Q: The target is a MerR family transcriptional regulator from Rhodococcus: MATQLEQSTGAFASISEVAAITGLTQDTLRWYEREGMIPTIARGSDRRRRYSERDVRLIELLVKLRTTGMPTSDMQRFAVLLAGGAETHGRRLSLLLEHRERIRAQQARLDDALAALDTKVDHYRALIAGTDDNRT

The starting binder is this nanobody: QVQLQESGGGLVQAGGSLRLSCAASGSIDGIRVMGWYRQAPGKLRELVAAILVNGFADYADSVKGRFTISRDNAKNTVYLQMNSLKAEDTAVYYCNAAITVRGRSENYWGQGTQVTVSS

Predicted complex (target, then binder):
């Protein structure tokens, strides 16, 4: 869930708030920044990180891409493309479509596994219902 | 407030090599990404190669294996080594830098350098 801090001009989130919103650790957020997967985060006069609403929305997307198997090199590639403006929109789309196919393949494999599991569950339910001494 | 100066373009025979250079000057703090785009007549400008400050480099499929981008952070200069050049590499090549200044992300462009590959 992204904050609404940017809508109130000058509003921002702290690293601890972003960690809570995204489910990442603060160390992982710092690592994302060091590796170039997110832009360099602005700092206030107290030198603390100030995440805009746009920053938070990008990080939320990146968490979903990473947890569904996007390689870190592809996340770095996405960051390169984001820096390039409109000329790179087609390549951004291609990268995301490739990952969408990765996700669809995962869904298909999970569906197959669930179907196999359901068959096994039905088998044992039938054995239990049809016998007094289900010992095997 | 960032100036980019390209050099190294020219005419070369197919199969040959060129090395492009781009030096950044001015308010260069915060440059995150530098790279090269190219535009042939009648075509849209396309990203050729880009490199992050940490050295991660990415390439268009059409140039992978033939072009290498590198960066000298001390000089704020990027290089594009172009080998095994083909006629379809003929284009104006533009240096690009993406920089964050006071919370804004801005792109700066060089004036371009012509690369012409003769068959």
């Amino acid at each position: 869930m992204a904050t609404q801090l940017e809508q109130s001009t000058g509003a921002f989130a702290s690293i601890s708030e972003v960690a809570a919103i995204t489910g990442l650790t603060q160390d992982t957020l710092r690592w994302y920044e060091r590796e170039g997967m997110i832009p360099t985060i602005a700092r206030g006069s107290d030198r603390r990180r100030r995440y805009s609403e746009r920053d938070v929305r990008l990080i939320e997307l990146l968490v979903k891409l990473r947890t569904t198997g996007m390689p870190t090199s592809d996340m770095q590639r996405f960051a390169v493309l984001l820096a390039g403006g409109a000329e790179t929109h087609g390549r951004r789309l291609s990268l995301l479509l490739e990952h969408r196919e990765r996700i669809r393949a995962q869904q298909a494999r999970l569906d197959d596994a669930l179907a196999a599991l359901d068959t096994k569950v039905d088998h044992y339910r039938a054995l239990i219902a049809g016998t007094d001494d289900n010992r095997t | 407030q960032v100036q980019l100066q390209e050099s190294g373009g020219g005419l070369v025979q197919a199969g040959g090599s060129l090395r492009l250079s781009c030096a950044a000057s001015g308010s260069i703090d915060g440059i995150r990404v530098m790279g090269w785009y190219r535009q042939a007549p009648g075509k849209l400008r396309e990203l050729v190669a880009a490199i992050l400050v940490n050295g991660f480099a990415d390439y268009a499929d059409s140039v992978k294996g033939r072009f290498t981008i590198s960066r000298d952070n001390a000089k704020n200069t990027v290089y594009l080594q172009m080998n095994s050049l083909k006629a379809e590499d003929t284009a104006v090549y533009y240096c690009n830098a993406a920089i964050t200044v006071r919370g804004r992300s801005e792109n700066y462009w060089g004036q371009g350098t012509q690369v012409t590959v003769s068959s």

A: The structures and binding effects, however plausible, are predictions, not measurements.

Q: Binder R32 in CDR1 grazes target T40, and binder A50 in CDR2 just reaches target V80. Hypothetically, would R32->K with A50->L make binding worse or better?

A: Worse, in the prediction, so the starting design remains the parent. The mutant has no reliable placement on the target, and neither substitution can be blamed alone.

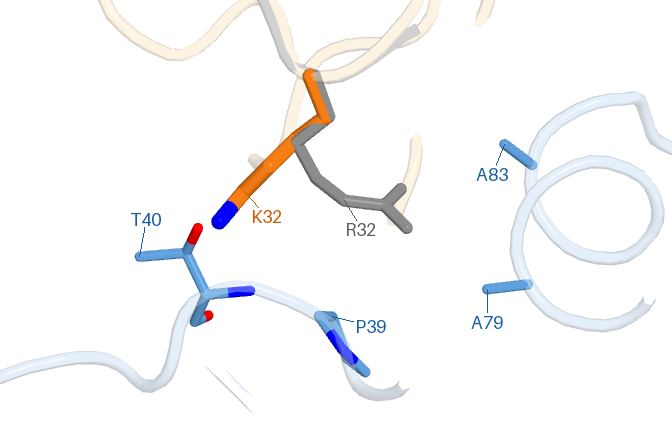
R32->K is overlaid on the parent's pose, with the old side chain gray, the new orange, and target P39, T40, A79 and A83 blue. Only one of the repeated predictions is pictured each time, with dashes for its possible hydrogen bonds; only those that persist from model to model count as bonds in the text.

Q: Binder Y59 hydrogen-bonds through its backbone to target R91. With Y59->S, plus A50->R beside target V80, is binding tightened or loosened?

A: Loosened, by the look of the prediction, and the binding geometry is uncertain. Arginine may crowd position 50, as leucine might have, though neither comes alone.

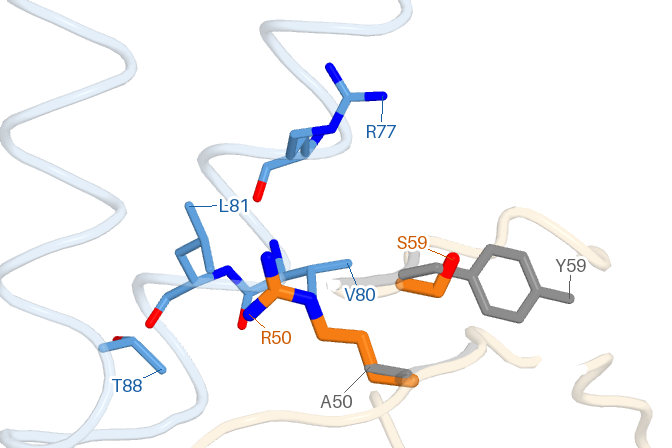
A50->R and Y59->S are overlaid on the parent's pose near target R77, V80, L81 and T88.

Q: Binder F56 in CDR2 rests against target S73, Q76 and R77. Is binding preserved, improved, or reduced following F56->L?

A: Reduced, as modelled, with no dependable fit. Leucine is also hydrophobic, but probably cannot cover this stretch of helix as the flat ring does.

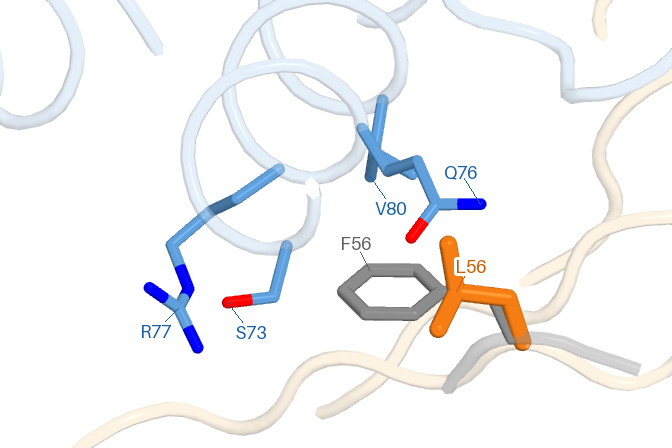
F56->L is overlaid on the parent's pose beside target S73, Q76, R77 and V80.

Q: Binder D58 in CDR2 forms salt bridges with target R77 and R91. Does D58->E improve binding, or is it a liability?

A: It's a predicted liability, and no clear binding mode emerges. The charge is unchanged, so the extra length may be awkward in this parent.

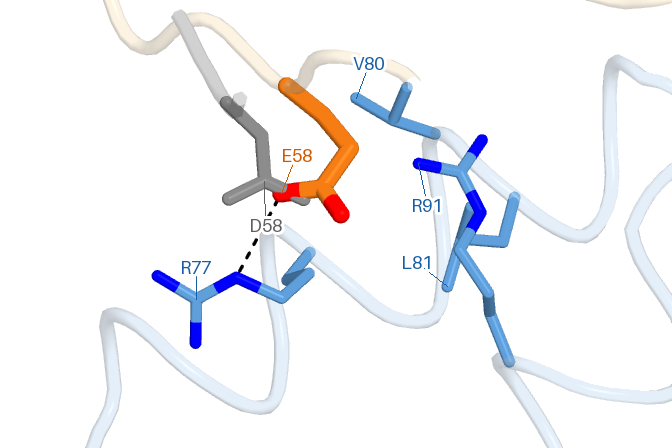
D58->E is shown with target R77, V80, L81 and R91.

Q: Would A50->G, at that light contact with target V80, make binding worse or better?

A: Better, as computed, and this mutant becomes the parent. Glycine still only brushes V80, so contacts don't explain the gain. Removing the methyl group may let neighbouring residues settle, consistent with the setbacks involving larger side chains here.

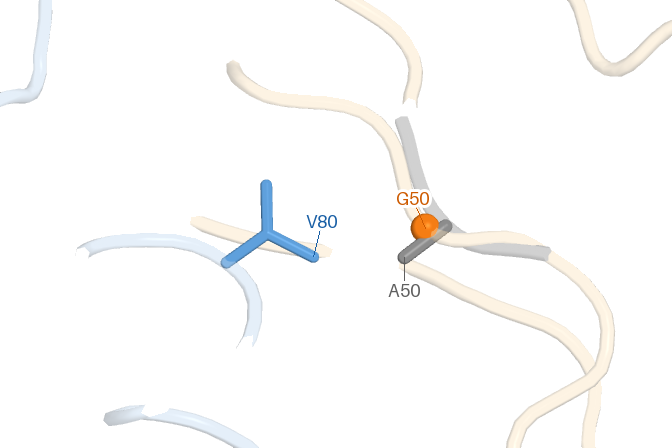
A50->G is shown beside target V80.

Q: In the binder's CDR3, T100 skims target P39 and T40, while R104 has no lasting contact. With T100->S and R104->E, is binding tightened or loosened?

A: Tightened, the prediction suggests, and both carry forward. S100 hydrogen-bonds to the backbone of target T40, and E104 lies against target R54 in a salt bridge. Binder R32 trades a hydrogen bond to T40 for packing against P39. The charge reversal plausibly turns repulsion into attraction, but the two contributions can't be separated.

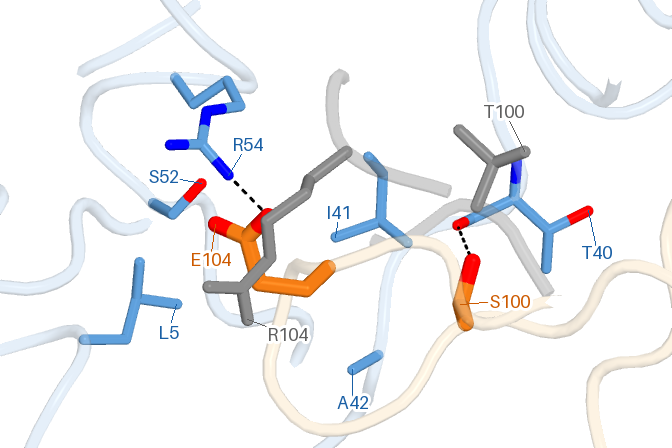
T100->S and R104->E appear near target T40, I41, A42, S52 and R54, with the old binder overlaid on the new pose.

Q: In this parent, is binding preserved, improved, or reduced when F56->L removes the ring from target S73, Q76 and R77?

A: Sharply reduced, as predicted, with no trustworthy placement. The gains elsewhere apparently cannot replace the ring.

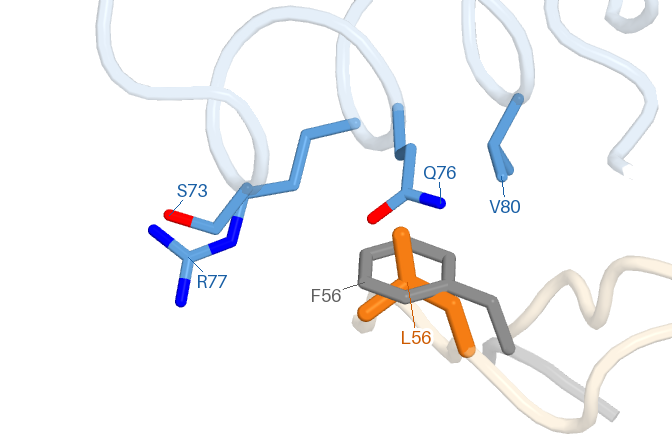
F56->L is shown against target S73, Q76, R77 and V80.

Q: Suppose F56->L on that helix comes with S100->M, replacing the serine bonded to target T40. Does the pair improve binding, or is it a liability?

A: It's a severe predicted liability, leaving the complex poorly defined. Methionine lacks serine's hydroxyl, but F56->L alone is already very costly, so this says little about position 100.

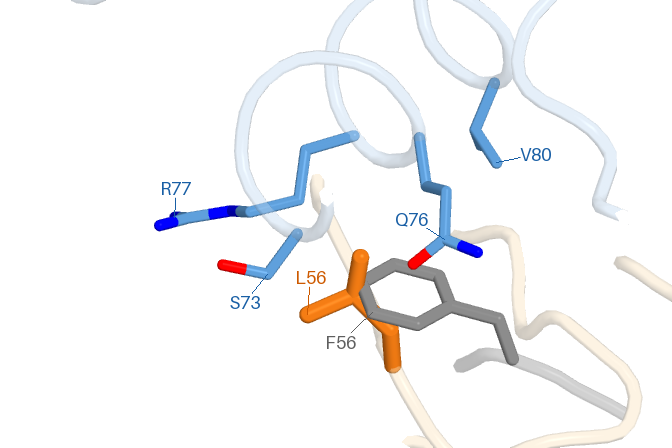
The pair's F56->L substitution is shown with target S73, Q76, R77 and V80.

Q: Binder D58 still pairs with target R77 and R91. Would D58->E make the present parent worse at binding or better?

A: Neither better nor worse, as modelled, so aspartate stays. Glutamate keeps both salt bridges and packs against target R77, V80 and R91. Given its earlier cost, tolerance of the longer side chain seems to depend on the rest of the binder.

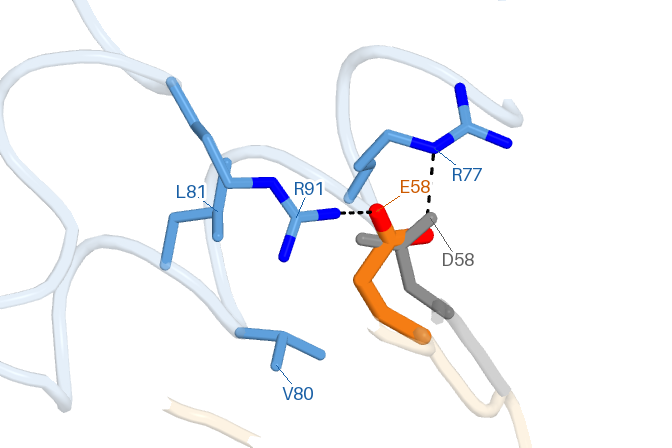
D58->E is shown among target R77, V80, L81 and R91.

Q: Binder F56 covers target S73, Q76 and R77, and binder E104 pairs with target R54. With F56->V and E104->I, is binding tightened or loosened?

A: Greatly loosened, going by the prediction, with no convincing arrangement. Valine offers less surface and isoleucine cannot form a salt bridge; either or both could matter.

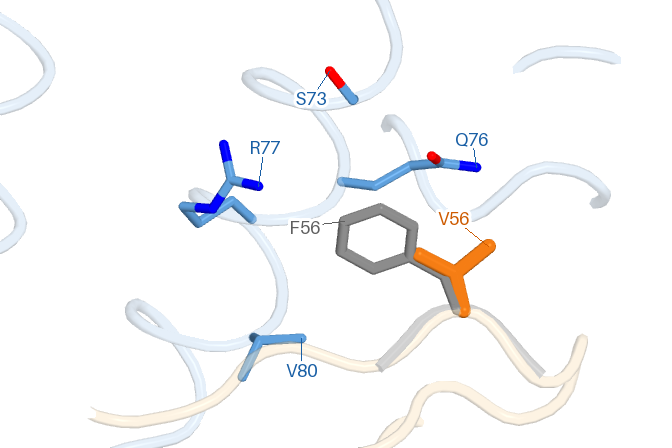
F56->V is overlaid on the parent's pose by target S73, Q76, R77 and V80.

Q: Binder R32 leans on target P39, and the backbone of binder G103 in CDR3 hydrogen-bonds to target S52. Is binding preserved, improved, or reduced following R32->Y and G103->N?

A: Preserved, as computed, and the parent stays. Y32 meets target P39 and A83, and N103 meets target F12 and S52, but binder E104 loses its salt bridge to R54. Gains and losses may cancel.

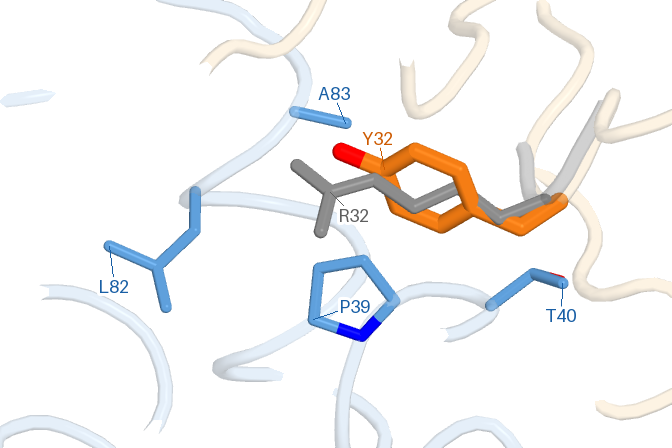
R32->Y is shown with target P39, T40, L82 and A83.

Q: Does R32->N alone, at that contact with target P39, improve binding, or is it a liability?

A: It greatly improves predicted binding, giving a new parent. N32 nestles against target G36, I38 and P39, hydrogen-bonding to the backbones of G36 and I38. A short amide probably suits this loop's backbone better than arginine, lysine or tyrosine does.

The binder also shifts. Its framework Y37 replaces L47 against target T88, and its N96 hydrogen-bonds to the backbone of target A83. Meanwhile, its L52 leaves target G36, and its E104 loses the salt bridge to target R54.

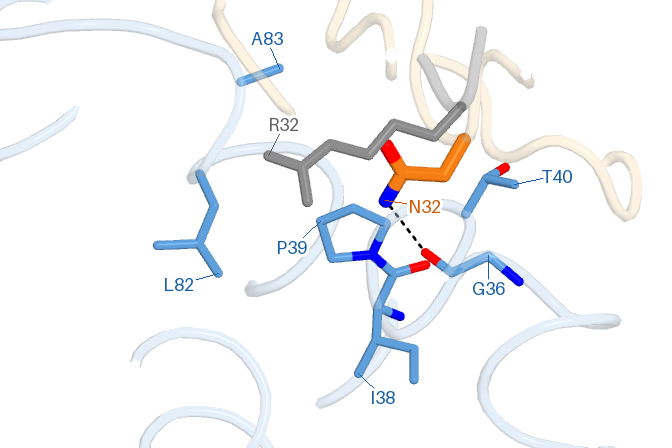
R32->N is shown with target G36, I38, P39, T40, L82 and A83.

Q: Binder F56 now touches target V80 as well as S73, Q76 and R77. Hypothetically, would F56->L make binding worse or better here?

A: Far worse, in the prediction, with no credible placement. Leucine falls short in each parent that receives it, suggesting that the ring's breadth matters.

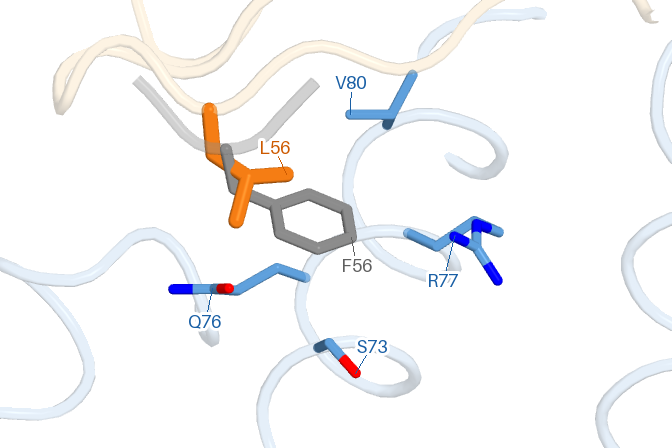
F56->L is shown facing target S73, Q76, R77 and V80.

Q: Binder L52 in CDR2 sits against target Q76, A79 and V80. With L52->I, is binding tightened or loosened?

A: Loosened, by the look of the model. I52 touches target G36 and Q76 but leaves A79 and V80. Binder N32 and N54 lose hydrogen bonds to the backbones of target I38 and E35, although binder N107 gains one to target L82. Branching nearer the backbone probably spoils the fit and unsettles the neighbours.

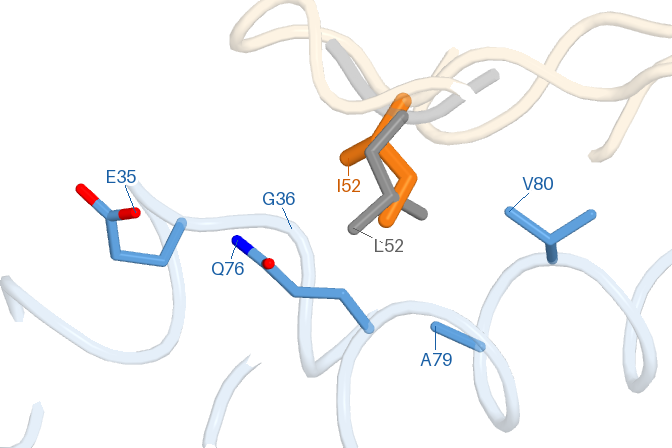
L52->I is shown with target E35, G36, Q76, A79 and V80.

Q: Binder I31 in CDR1 grazes target T40, and binder V53 in CDR2 contacts target E35. Is binding preserved, improved, or reduced following I31->R and V53->L?

A: Reduced, as predicted. R31 still only skims T40, and L53 makes no stable contact. Binder L47 and L52 regain target T88 and G36, but binder N32 loses its hydrogen bonds to the target loop. That loss may explain the decline, though which substitution causes it is unclear.

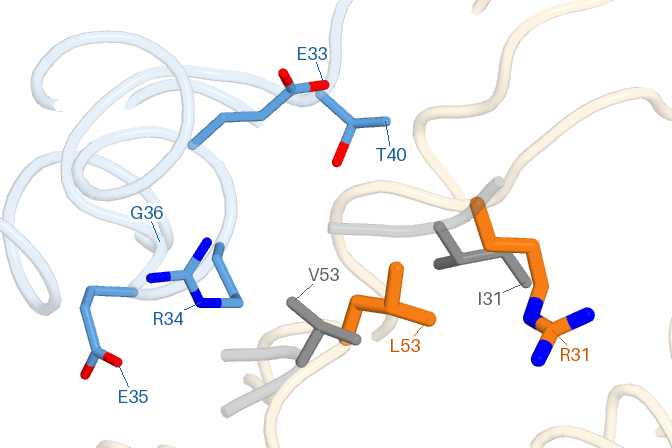
I31->R and V53->L are shown with target E33, R34, E35, G36 and T40.

Q: In the binder's CDR1, D29 just reaches target T40, and V33 rests on target V80 and A83. Does D29->N with V33->P improve binding, or is it a liability?

A: It improves modelled binding, and both join the parent. N29 hydrogen-bonds to the backbone of target I41, while P33 keeps valine's contacts. Hydrogen bonds also form from binder I31's backbone to target T40 and from binder E104 to target S52, though binder N32 and Y37 lose some packing. Proline may stiffen the loop while asparagine supplies a hydrogen-bond donor, but neither earns the credit alone.

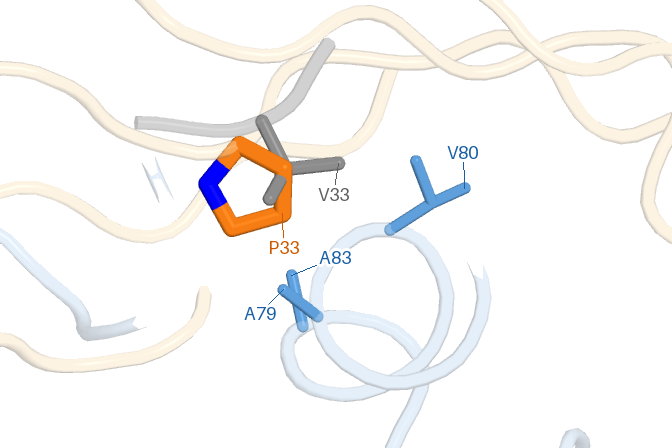
V33->P is shown with target A79, V80 and A83.

Q: Binder G30 in CDR1 lightly touches target T40. Would G30->D make binding worse or better?

A: Worse, as computed, so glycine stays. D30 presses against T40, and binder G103 gains a backbone hydrogen bond with target R43, but the hydrogen bonds just gained by binder N29, I31 and E104 disappear. Glycine probably permits a loop shape that aspartate disturbs.

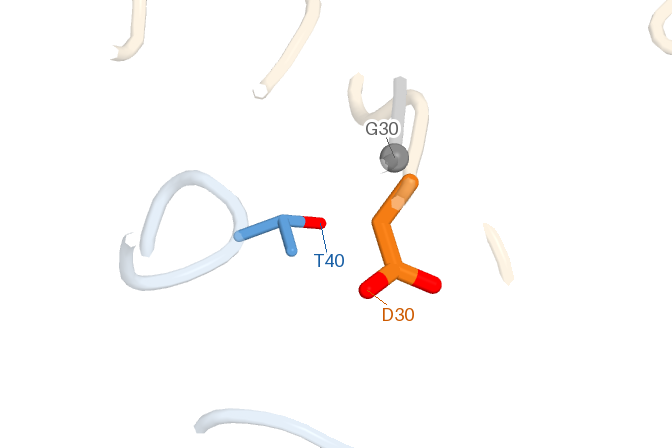
G30->D is shown beside target T40.

Q: Which design is best overall?

A: The one carrying D29->N, R32->N, V33->P, A50->G, T100->S and R104->E. It is predicted to bind far better than the start, with a confidently modelled interface: QVQLQESGGGLVQAGGSLRLSCAASGSINGINPMGWYRQAPGKLRELVAGILVNGFADYADSVKGRFTISRDNAKNTVYLQMNSLKAEDTAVYYCNAAISVRGESENYWGQGTQVTVSS

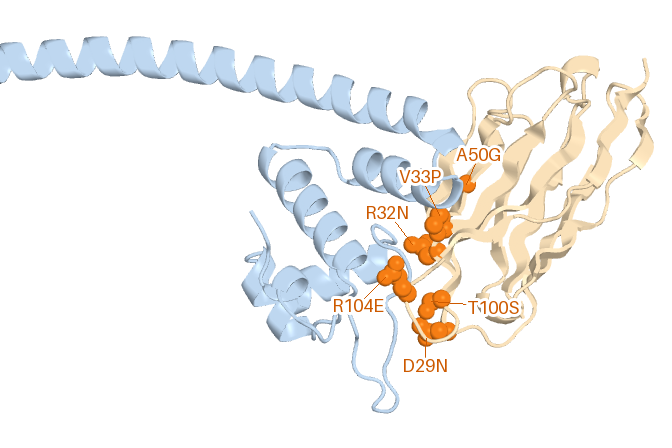
The final complex shows the target pale blue, the binder pale orange, and side chains differing from the start as orange spheres.

Q: What does this target want from a binder?

A: Against the target helix from S73 to A83, the predictions favor shaped hydrophobic packing: the binder's aromatic F56, with L52 and P33, and glycine at 50. Binder N96 and N107 add hydrogen bonds to the backbone of target A83.

Along the target loop from G36 to I41, they favor small polar side chains, most clearly binder N32, with N29 and S100 supported only as parts of pairs. The favored design also matches charges, placing binder D58, E104 and R45 opposite target R77, R54 and E87, respectively.

Above all, the predictions argue against trading the binder's ring at 56 for a smaller aliphatic side chain. They also disfavor isoleucine at 52, aspartate at 30 and, less certainly, bulk at 50.